Student: The target is a lipocalin-like domain-containing protein from Bacteroidota bacterium, and the binder is a small designed protein.
Target sequence: MKTVRFLLMVVLAASFTSTVSAQKKVDPTGTWAYEASQAPYEYSTGDIVVAKEAKEFTVKMVLGEYEMEADKVDYEKNVLSFEIYIETETVEIELTVAKESMEGTASYSEGTIPITAKKKK
Starting binder, our first template: QPSQARIEELRRRMAKLLQAFQKAAKKAKGGKGSKKAASKRLKQLLAQLRFLYRQLQRAEQQQ

A model of the two together, with the target as the first chain:
């Protein structure tokens, strides 16, 4: 009875340890083509440009010739978050970053809408 | 979104943004606060107005 319980606990612990150590940090830098079909048409597509300067991440949203620089950029545990000031609104963007894509939300006074992106090139 | 409805919404948003620009410009002339921060805010609002104006032009051409 005790021997079987002990062996089961050891196997489960080893499995949990392996699962915890499998997480890989993804490099968010580069240019990402985003889509937000529920946003006003003018902001529904564009590029998210992520760069790293002296250990700090910077983010710009690029819509043709128009660029919006983000504030409060943070990147932890593969989650990229930042704020964009659009017209008279502060938009909070939170994206879970994978190797070739990002998925998440844009939140503002009227609600929360989905946003996705794909790495260019 | 229907083209006419989008055009009217763009005009409304531009009018609101122009009011924000005029308000920011008035505060900058009042001499309160940093001239550098006020200039940055005005440049941002002007760039936003130009962007919406181009979108409005494109929407009107597609009617």
């Amino acid at each position: 009875m005790k021997t079987v319980r002990f062996l089961l606990m050891v196997v489960l612990a080893a499995s949990f340890t392996s699962t915890v150590s499998a997480q890989k940090k993804v490099d968010p830098t580069g240019t990402w083509a985003y889509e937000a079909s529920q946003a006003p048409y003018e902001y529904s597509t564009g590029d998210i440009v992520v760069a790293k300067e002296a250990k700090e991440f910077t983010v710009k949203m690029v819509l043709g010739e128009y660029e919006m620089e983000a504030d409060k950029v943070d990147y932890e545990k593969n989650v990229l978050s930042f704020e964009i000031y659009i017209e008279t609104e502060t938009v909070e963007i939170e994206l879970t970053v994978a190797k070739e894509s990002m998925e998440g939300t844009a939140s503002y006074s009227e609600g929360t809408i989905p946003i996705t992106a794909k790495k260019k090139k | 979104q229907p083209s006419q409805a989008r055009i009217e919404e763009l005009r409304r948003r531009m009018a609101k943004l122009l009011q924000a620009f005029q308000k920011a410009a008035k505060k900058a002339k009042g001499g309160k606060g940093s001239k550098k921060a006020a200039s940055k805010r005005l440049k941002q609002l002007l760039a936003q107005l130009r962007f919406l104006y181009r979108q409005l032009q494109r929407a009107e051409q597609q009617q």

Tutor: One caution covers everything we say: structures and outcomes alike are computed, and no experiment has tested any of them.

Student: The first variant carries p.Arg13Lys in the binder's helix 1 and p.Arg41Asn in helix 2. Is its binding stronger or weaker than the template's?

Tutor: Weaker, by a large predicted margin, so the template stays. Lys13 keeps the salt bridges to the target's Glu42 and Glu87 that Arg13 makes. At position 41, Arg hydrogen-bonds to and packs against the target's Tyr85, while Asn only grazes it. The binder's Leu52 also loses its contact with Glu87. Asn is shorter than Arg, which may explain the weaker hold on Tyr85, but the pair of substitutions can't be separated here.

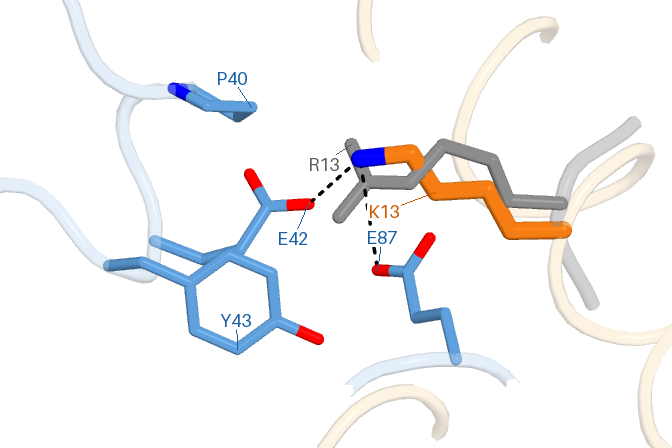
Close-up of p.Arg13Lys, with the old side chain gray, the new one orange and the target's Pro40, Glu42, Tyr43 and Glu87 blue. The close-ups each come from a single predicted structure, whose polar contacts are dashed; the description keeps to bonds found in a majority of the models.

Student: Next, p.Arg6Gly in helix 1 and p.Gln48Met in helix 2. Would they be expected to raise or lower binding to the target?

Tutor: Lower it, most likely, and the template is unchanged. Arg6 packs against the target's Tyr41 and forms a salt bridge with Glu42; Gly6 has no lasting contact. Gln48 hydrogen-bonds to Tyr43, Tyr66 and the backbone of Glu87. Met48 gives up those bonds but still packs on Tyr66 and Glu87, and adds Ile86. The binder's Leu52 also picks up Glu42. A likely factor is that glycine has no side chain with which to answer Glu42's charge.

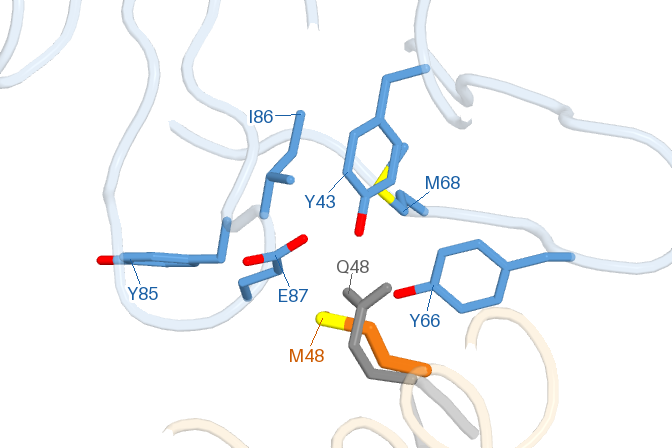
Close-up of p.Gln48Met with the target's Tyr43, Tyr66, Met68, Tyr85, Ile86 and Glu87.

Student: What about p.Arg6Asn with p.Arg13Asn, both in helix 1? Does that variant still hold onto the target as well as before?

Tutor: No, it is predicted to hold on much less well, and the template stands. In the template, Arg6 pairs with Glu42, and Arg13 with both Glu42 and Glu87. The model finds no placement of this variant that can be trusted, so its new contacts can't be read. Asn is uncharged, so neither position can form a salt bridge any longer, and that plausibly contributes.

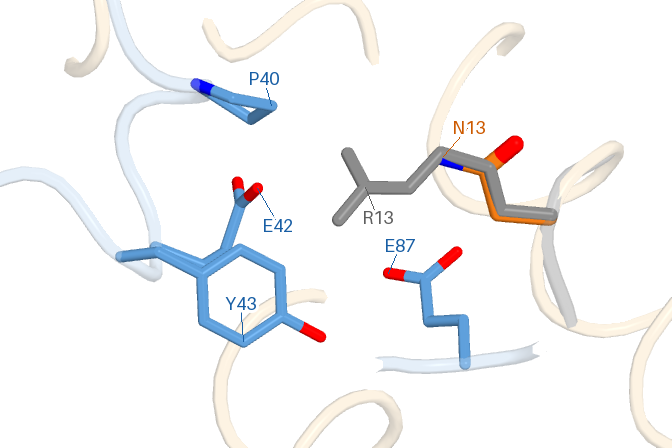
Close-up of p.Arg13Asn, laid onto the earlier design's pose, with the target's Pro40, Glu42, Tyr43 and Glu87.

Student: Now p.Leu17Asn in helix 1 and p.Gln48Lys in helix 2. Stronger or weaker?

Tutor: Weaker, and by a lot, according to the predictions. The template is kept. Leu17 rests against the target's Glu87, and Gln48 holds Tyr43, Tyr66 and Glu87 through hydrogen bonds and packing. The variant has no dependable pose, so what Asn17 and Lys48 do is unknown. Asn17 swaps a greasy side chain for a polar one, which may cost some packing, but nothing shows which substitution matters more.

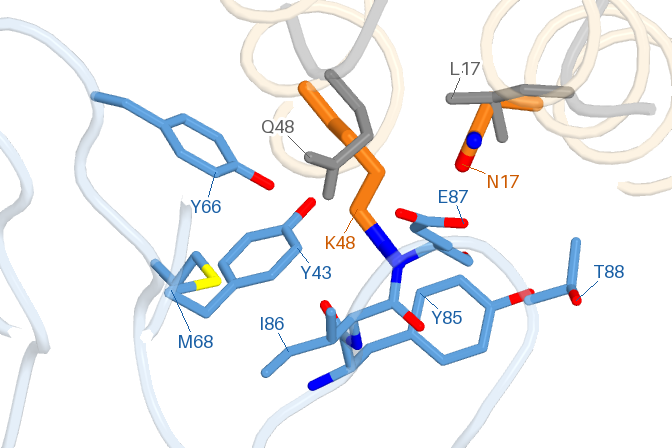
Close-up of p.Gln48Lys and p.Leu17Asn with the target's Tyr43, Tyr66, Met68, Tyr85, Ile86, Glu87 and Thr88.

Student: Take p.Arg13Ala in helix 1 together with p.Phe51Leu in helix 2. Do they raise or lower the expected binding?

Tutor: Lower it, most likely, and sharply; the template remains. Arg13 supplies the salt bridges to Glu42 and Glu87. Phe51 packs against four target residues: Glu42, Tyr43, Leu63 and Tyr66. The variant's position on the target is too uncertain to read. Ala13 has no charge and Leu51 no aromatic ring, so either loss could contribute.

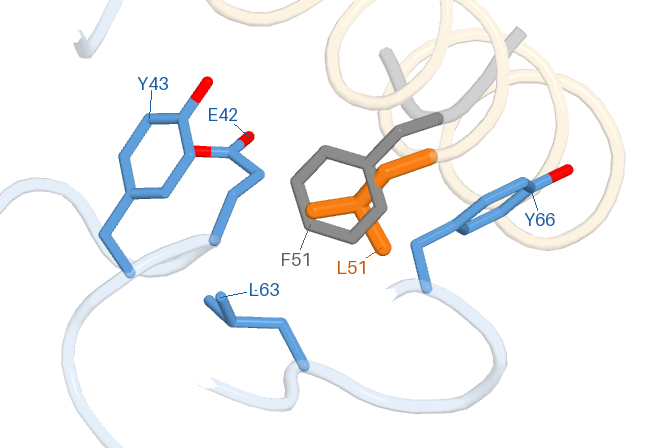
Close-up of p.Phe51Leu with the target's Glu42, Tyr43, Leu63 and Tyr66.

Student: And two neighbours in helix 2, p.Phe51Tyr and p.Leu52Tyr: does the variant hold on as well as the template?

Tutor: No, the predicted hold is far poorer, so the template carries on. Phe51 covers Glu42, Tyr43, Leu63 and Tyr66, and Leu52 packs on Glu87. Again the model gives no reliable pose. Both substitutions add a polar hydroxyl, and Tyr52 is also bulkier than Leu. That may disturb the fit, though the contacts can't confirm it.

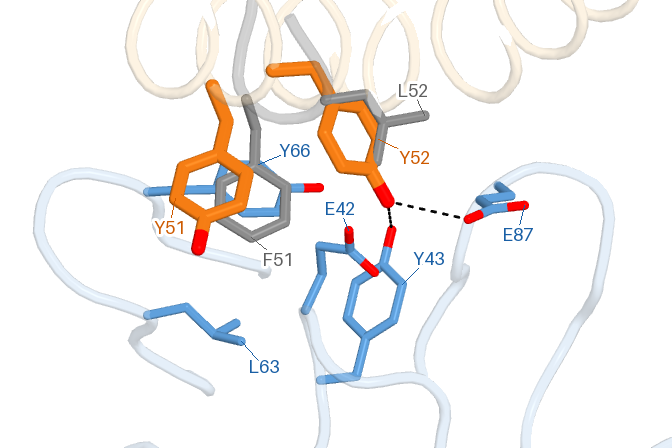
Close-up of p.Phe51Tyr and p.Leu52Tyr with the target's Glu42, Tyr43, Leu63, Tyr66 and Glu87.

Student: Back in helix 1, p.Leu10Gly comes with p.Lys16Arg. Is binding stronger or weaker?

Tutor: Much weaker, by prediction, and the template doesn't change. Leu10 packs on the target's Glu42, and Gly10 touches nothing steadily. Lys16 merely brushes Thr88 to begin with, and Arg16 has no steady contact either. The binder's Gln48 also loses its hydrogen bond to Tyr43. The clearest local loss is at position 10, where glycine leaves no side chain to pack.

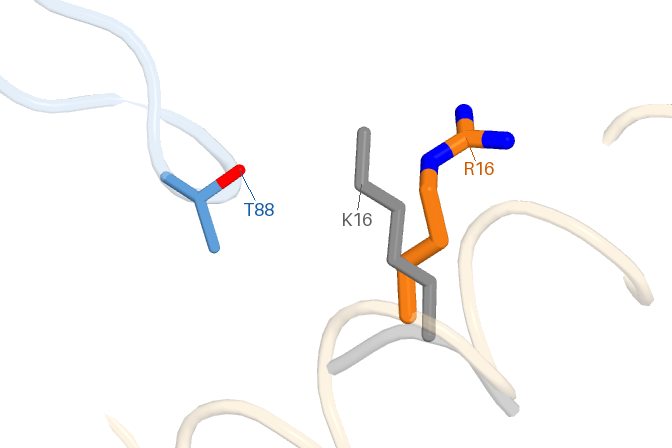
Close-up of p.Lys16Arg with the target's Thr88.

Student: Suppose p.Arg13Lys returns, this time with p.Lys16Glu, also in helix 1. Raise or lower?

Tutor: Lower it, most likely, and again by a large margin. The template stays. Lys13 still reaches both Glu42 and Glu87, so the visible contacts don't show a fault there. Glu16 loses the faint touch on Thr88, and Leu52 lets go of Glu87. Glu16 also puts a negative charge on a helix that faces the target's acidic Glu42 and Glu87, which may be unfavorable.

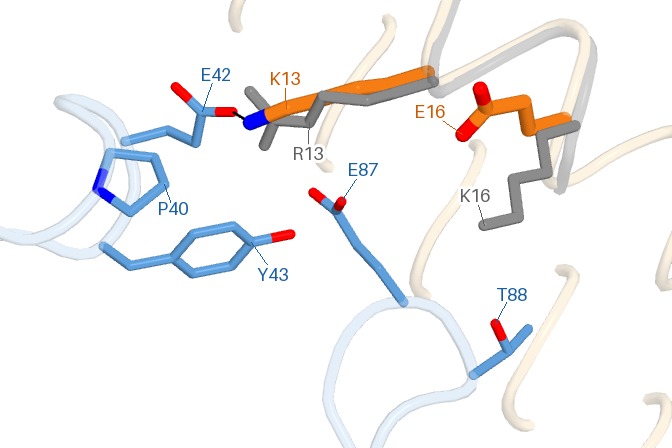
Close-up of p.Arg13Lys and p.Lys16Glu with the target's Pro40, Glu42, Tyr43, Glu87 and Thr88.

Student: Two tyrosines next: p.Leu10Tyr in helix 1 and p.Phe51Tyr in helix 2. Does this variant keep its grip?

Tutor: No, it is predicted to grip less well, and the template is retained. There are gains: Tyr10 hydrogen-bonds to Glu42, and the side chain of Tyr51 hydrogen-bonds to Glu42's backbone while still packing on Glu42, Tyr43 and Tyr66. But Tyr51 loses Leu63, Arg6 loses its salt bridge with Glu42, and Arg13 no longer packs on Glu87. Perhaps the new hydrogen bonds don't repay the lost charge pairing.

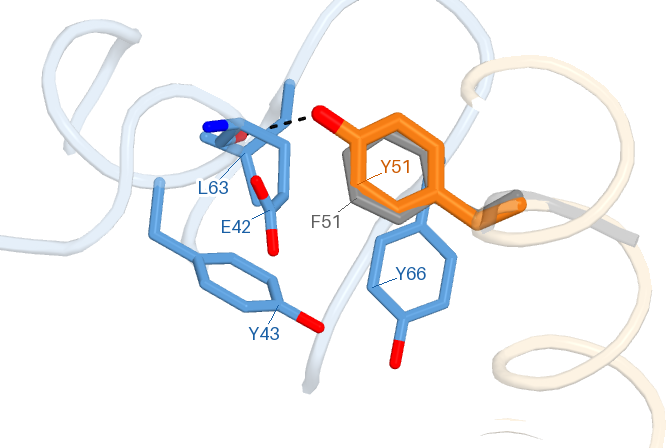
Close-up of p.Phe51Tyr with the target's Glu42, Tyr43, Leu63 and Tyr66.

Student: Then p.Arg6Asn in helix 1 with p.Phe51Asp in helix 2. Stronger or weaker?

Tutor: Weaker, with a large predicted drop; the template holds its place. Arg6's salt bridge to Glu42 and Phe51's packing on Glu42, Tyr43, Leu63 and Tyr66 are both at stake, and the variant has no pose worth trusting. Asp51 would bring a negative charge to a spot where Phe packs beside the acidic Glu42, so repulsion is a reasonable suspicion.

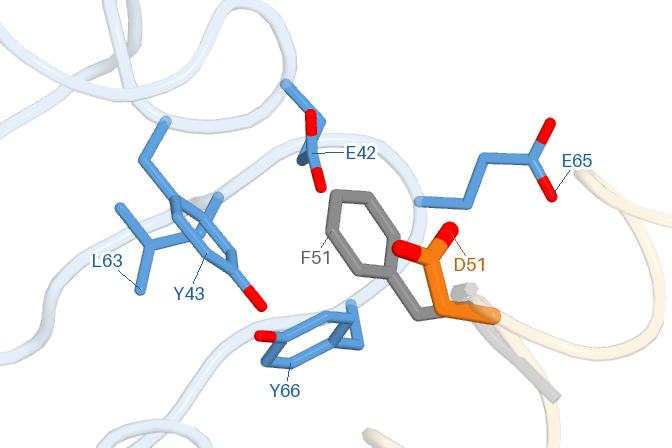
Close-up of p.Phe51Asp with the target's Glu42, Tyr43, Leu63, Glu65 and Tyr66.

Student: Consider p.Glu8Ala in helix 1 and p.Ala47Gly in helix 2. Would binding be expected to rise or fall?

Tutor: Rise, most likely. Both substitutions are carried forward, and this variant becomes the template. Position 8 has no steady target contact before or after. Ala47 packs on Tyr66, while Gly47 just skims it. Elsewhere, the binder's Gln44 and Leu45 now pack on Tyr85, and Gln48 hydrogen-bonds to Tyr85's backbone. In exchange, Gln48 loses Tyr43 and Arg13 stops packing on Glu87, though its salt bridges remain. The smaller Gly47 may let helix 2 sit differently, but the gain can't be assigned to either substitution.

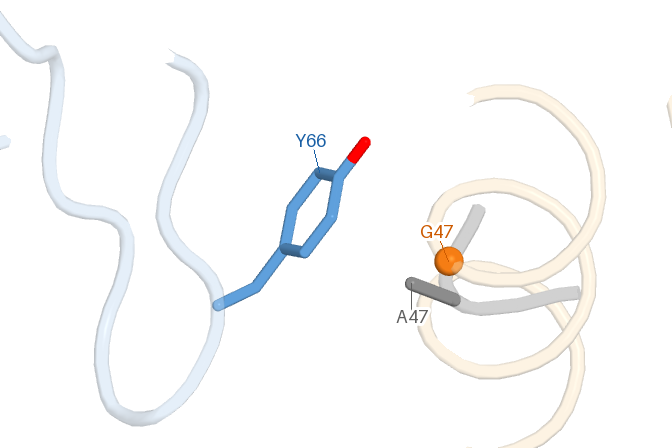
Close-up of p.Ala47Gly with the target's Tyr66.

Student: On that new template, p.Leu45Phe and p.Leu52Thr both fall in helix 2. Does the variant hold on as well?

Tutor: No, much less well in the predictions, so the template with Ala8 and Gly47 stays. Phe45 still packs on Tyr85, as Leu45 does. Leu52 packs on Glu87, but Thr52 barely reaches Glu87 or Tyr43. Lys16 gains packing on Thr88, evidently without rescuing the variant. Thr is smaller and more polar than Leu, which fits the thinner contact at position 52.

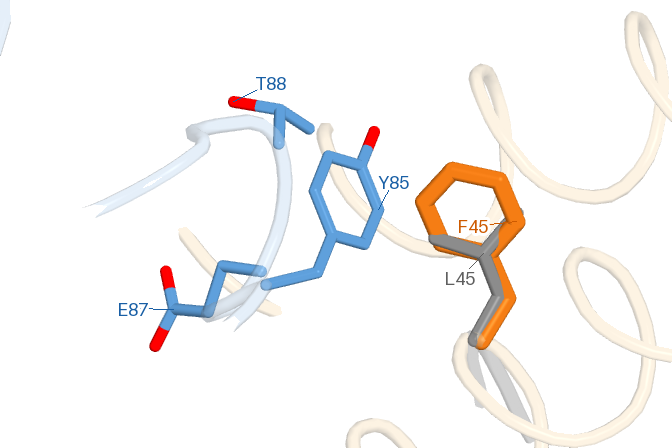
Close-up of p.Leu45Phe with the target's Tyr85, Glu87 and Thr88.

Student: With p.Leu17Phe in helix 1 and p.Gln44Asn in helix 2, is binding stronger or weaker?

Tutor: Weaker, and heavily so by prediction. The template is unchanged. Phe17 keeps Leu17's packing on Glu87. Gln44 packs on Tyr85, whereas Asn44 loses that and only grazes Tyr66. Asn's shorter side chain may not extend far enough, but Phe17 could also be at fault in ways the contacts don't show.

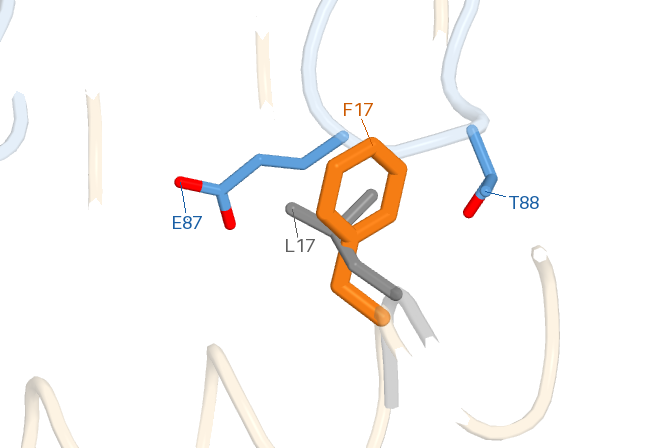
Close-up of p.Leu17Phe with the target's Glu87 and Thr88.

Student: A related pair is p.Leu17Tyr in helix 1 and p.Leu45Val in helix 2. Raise or lower?

Tutor: Lower it, most likely, and the template is kept. Tyr17 still packs on Glu87. Leu45 packs on Tyr85, but Val45 has no steady contact with the target. Val is smaller than Leu, which probably explains that missing contact, if not necessarily the whole loss.

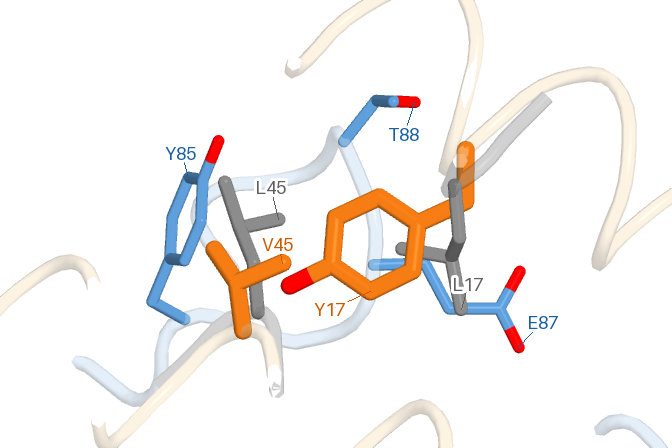
Close-up of p.Leu17Tyr and p.Leu45Val with the target's Tyr85, Glu87 and Thr88.

Student: Now p.Arg13Leu in helix 1 and p.Leu52Phe in helix 2. Does the variant still hold the target as well?

Tutor: No, the predicted hold is far worse, and the template stands. Arg13 bridges Glu42 and Glu87, and Leu52 packs on Glu87. The variant's pose is too doubtful to show what replaces them. Leu13 can't form a salt bridge, so losing the positive charge between two acids is a likely part of the cost.

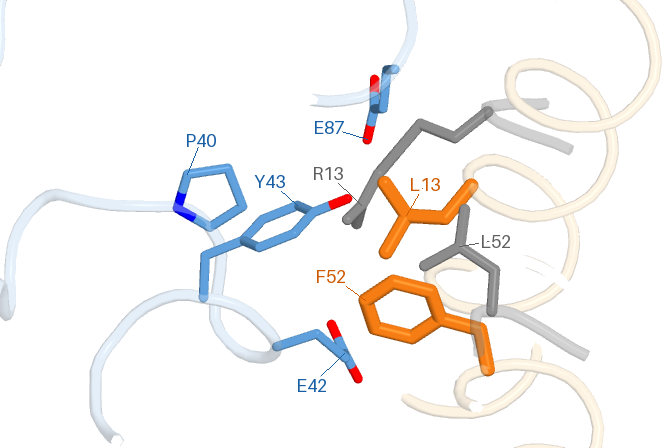
Close-up of p.Arg13Leu and p.Leu52Phe with the target's Pro40, Glu42, Tyr43 and Glu87.

Student: What of p.Leu10Tyr and p.Arg13Lys, together in helix 1? Stronger or weaker?

Tutor: Weaker again, by a wide predicted margin; the template remains. Tyr10 packs on Glu42 and hydrogen-bonds to it. Lys13 keeps both salt bridges and adds packing on Glu87. Yet Arg6 loses its salt bridge with Glu42, and Gln48 trades its bond to Tyr85's backbone for one to Tyr43. Tyr10 and Arg6 may compete for Glu42, but these modest changes don't fully explain so large a drop.

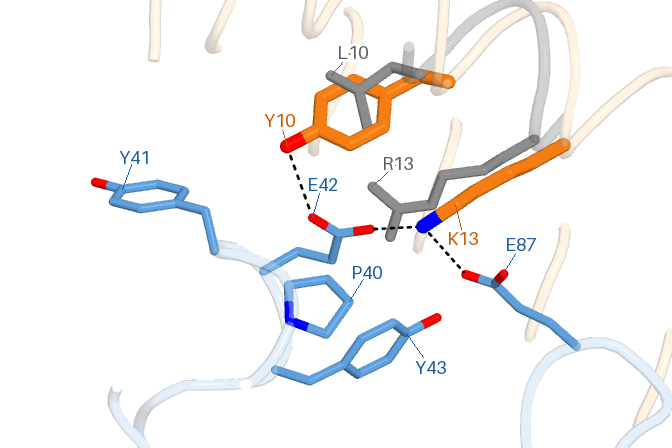
Close-up of p.Arg13Lys and p.Leu10Tyr with the target's Pro40, Tyr41, Glu42, Tyr43 and Glu87.

Student: Then p.Arg13Lys with p.Arg41Val in helix 2. Is binding expected to go up or down?

Tutor: Down, most likely, and by a lot, so the template is retained. Lys13 once more keeps its salt bridges to Glu42 and Glu87. Arg41 packs on Tyr85, and Val41 makes no steady contact. Val is much shorter than Arg, so it plausibly can't cover that tyrosine.

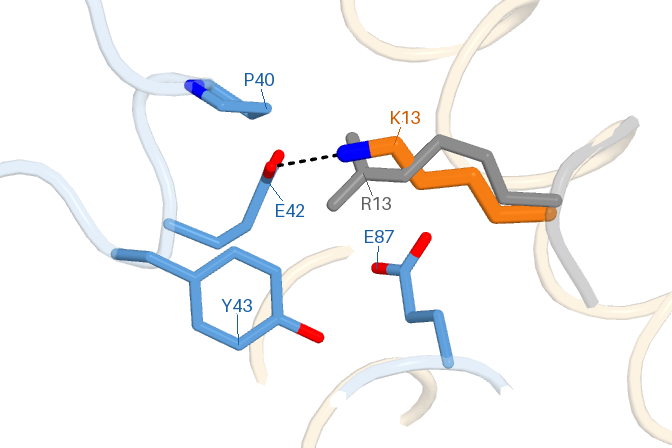
Close-up of p.Arg13Lys with the target's Pro40, Glu42, Tyr43 and Glu87.

Student: Two positions in helix 2 change next, p.Gln48Ala and p.Gln55Asn. Does the variant hold on as well as before?

Tutor: Yes, and even better, by prediction. Both substitutions join Ala8 and Gly47 in the new template. Gln48 packs on Tyr66 and Ile86, and its side chain hydrogen-bonds to the backbones of Tyr85 and Glu87. Ala48 loses those bonds, but its own backbone hydrogen-bonds to Tyr66, and it packs on Glu87. Asn55 rests on Glu42 just as Gln55 does. The contacts don't clearly explain the gain; a smaller residue at 48 may simply fit more closely.

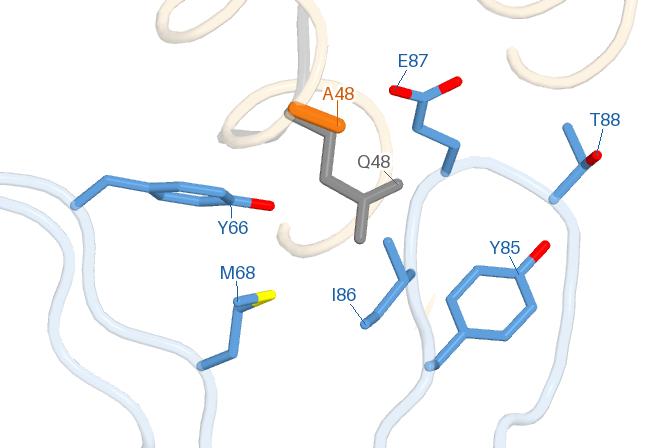
Close-up of p.Gln48Ala with the target's Tyr66, Met68, Tyr85, Ile86, Glu87 and Thr88.

Student: On this template, try p.Leu10His in helix 1 and p.Phe51Tyr in helix 2. Stronger or weaker?

Tutor: Weaker, with a large predicted loss, and the template stays. His10 packs on Glu42 and hydrogen-bonds to it. Tyr51 keeps all four of Phe51's partners and hydrogen-bonds to Glu42's backbone, and Leu52 gains Glu42. What disappears is Arg6's salt bridge with Glu42. That loss may matter, but the listed contacts alone don't account for the size of the drop.

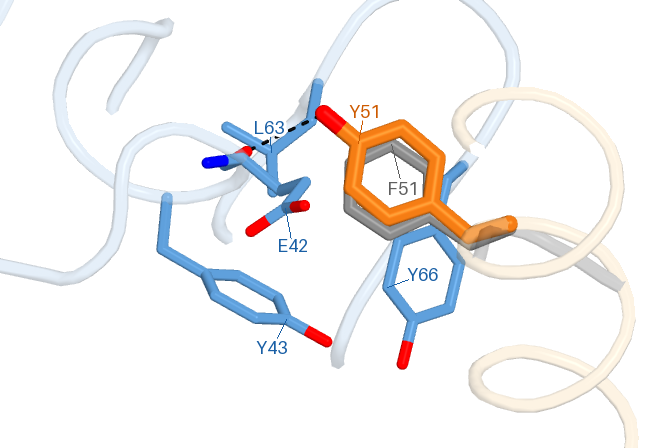
Close-up of p.Phe51Tyr with the target's Glu42, Tyr43, Leu63 and Tyr66.

Student: That completes the trials. Which design is best overall?

Tutor: The template just used, with p.Glu8Ala, p.Ala47Gly, p.Gln48Ala and p.Gln55Asn. It is predicted to bind far more strongly than the starting design, and its modelled interface is confident.
Final binder: QPSQARIAELRRRMAKLLQAFQKAAKKAKGGKGSKKAASKRLKQLLGALRFLYRNLQRAEQQQ

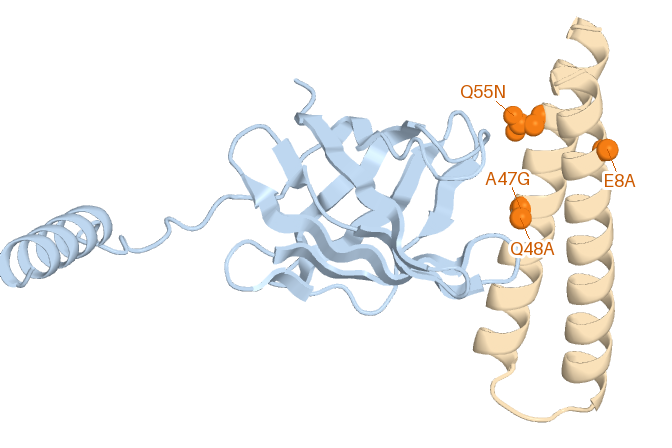
The whole final complex, with the target pale blue, the binder pale orange and the side chains that differ from the start shown as orange spheres.

Student: So what does this target want from a binder?

Tutor: The predictions favor positive charge facing its acidic residues. In the final model, Arg6 pairs with Glu42, Arg13 with Glu42 and Glu87, Lys40 with Asp71, and Arg54 with Glu65. Arg looks preferable at 13: Lys, Asn, Ala and Leu all accompany large losses, even though Lys keeps the salt bridges. Each had a partner substitution, so the preference is not isolated.

Student: And the uncharged positions?

Tutor: They favor Phe at 51, against Glu42, Tyr43, Leu63 and Tyr66; Leu, Tyr and Asp there all come with losses. Leu is favored at 10, 17, 45 and 52, where every replacement tried sits in a weaker variant. For Tyr85, long side chains serve best: Arg at 41 and Gln at 44, alongside Leu45. Small residues suit the middle of helix 2, Gly at 47 and Ala at 48, though each arrived with another substitution.

Student: What should be avoided?

Tutor: The predictions disfavor removing the arginines at 6, 13 and 41, placing acids at 16 or 51, and cutting back the leucines. They also warn against counting contacts gained: a new hydrogen bond to Glu42 from position 10 or 51 comes, wherever the pose is readable, with the loss of Arg6's salt bridge and weaker predicted binding.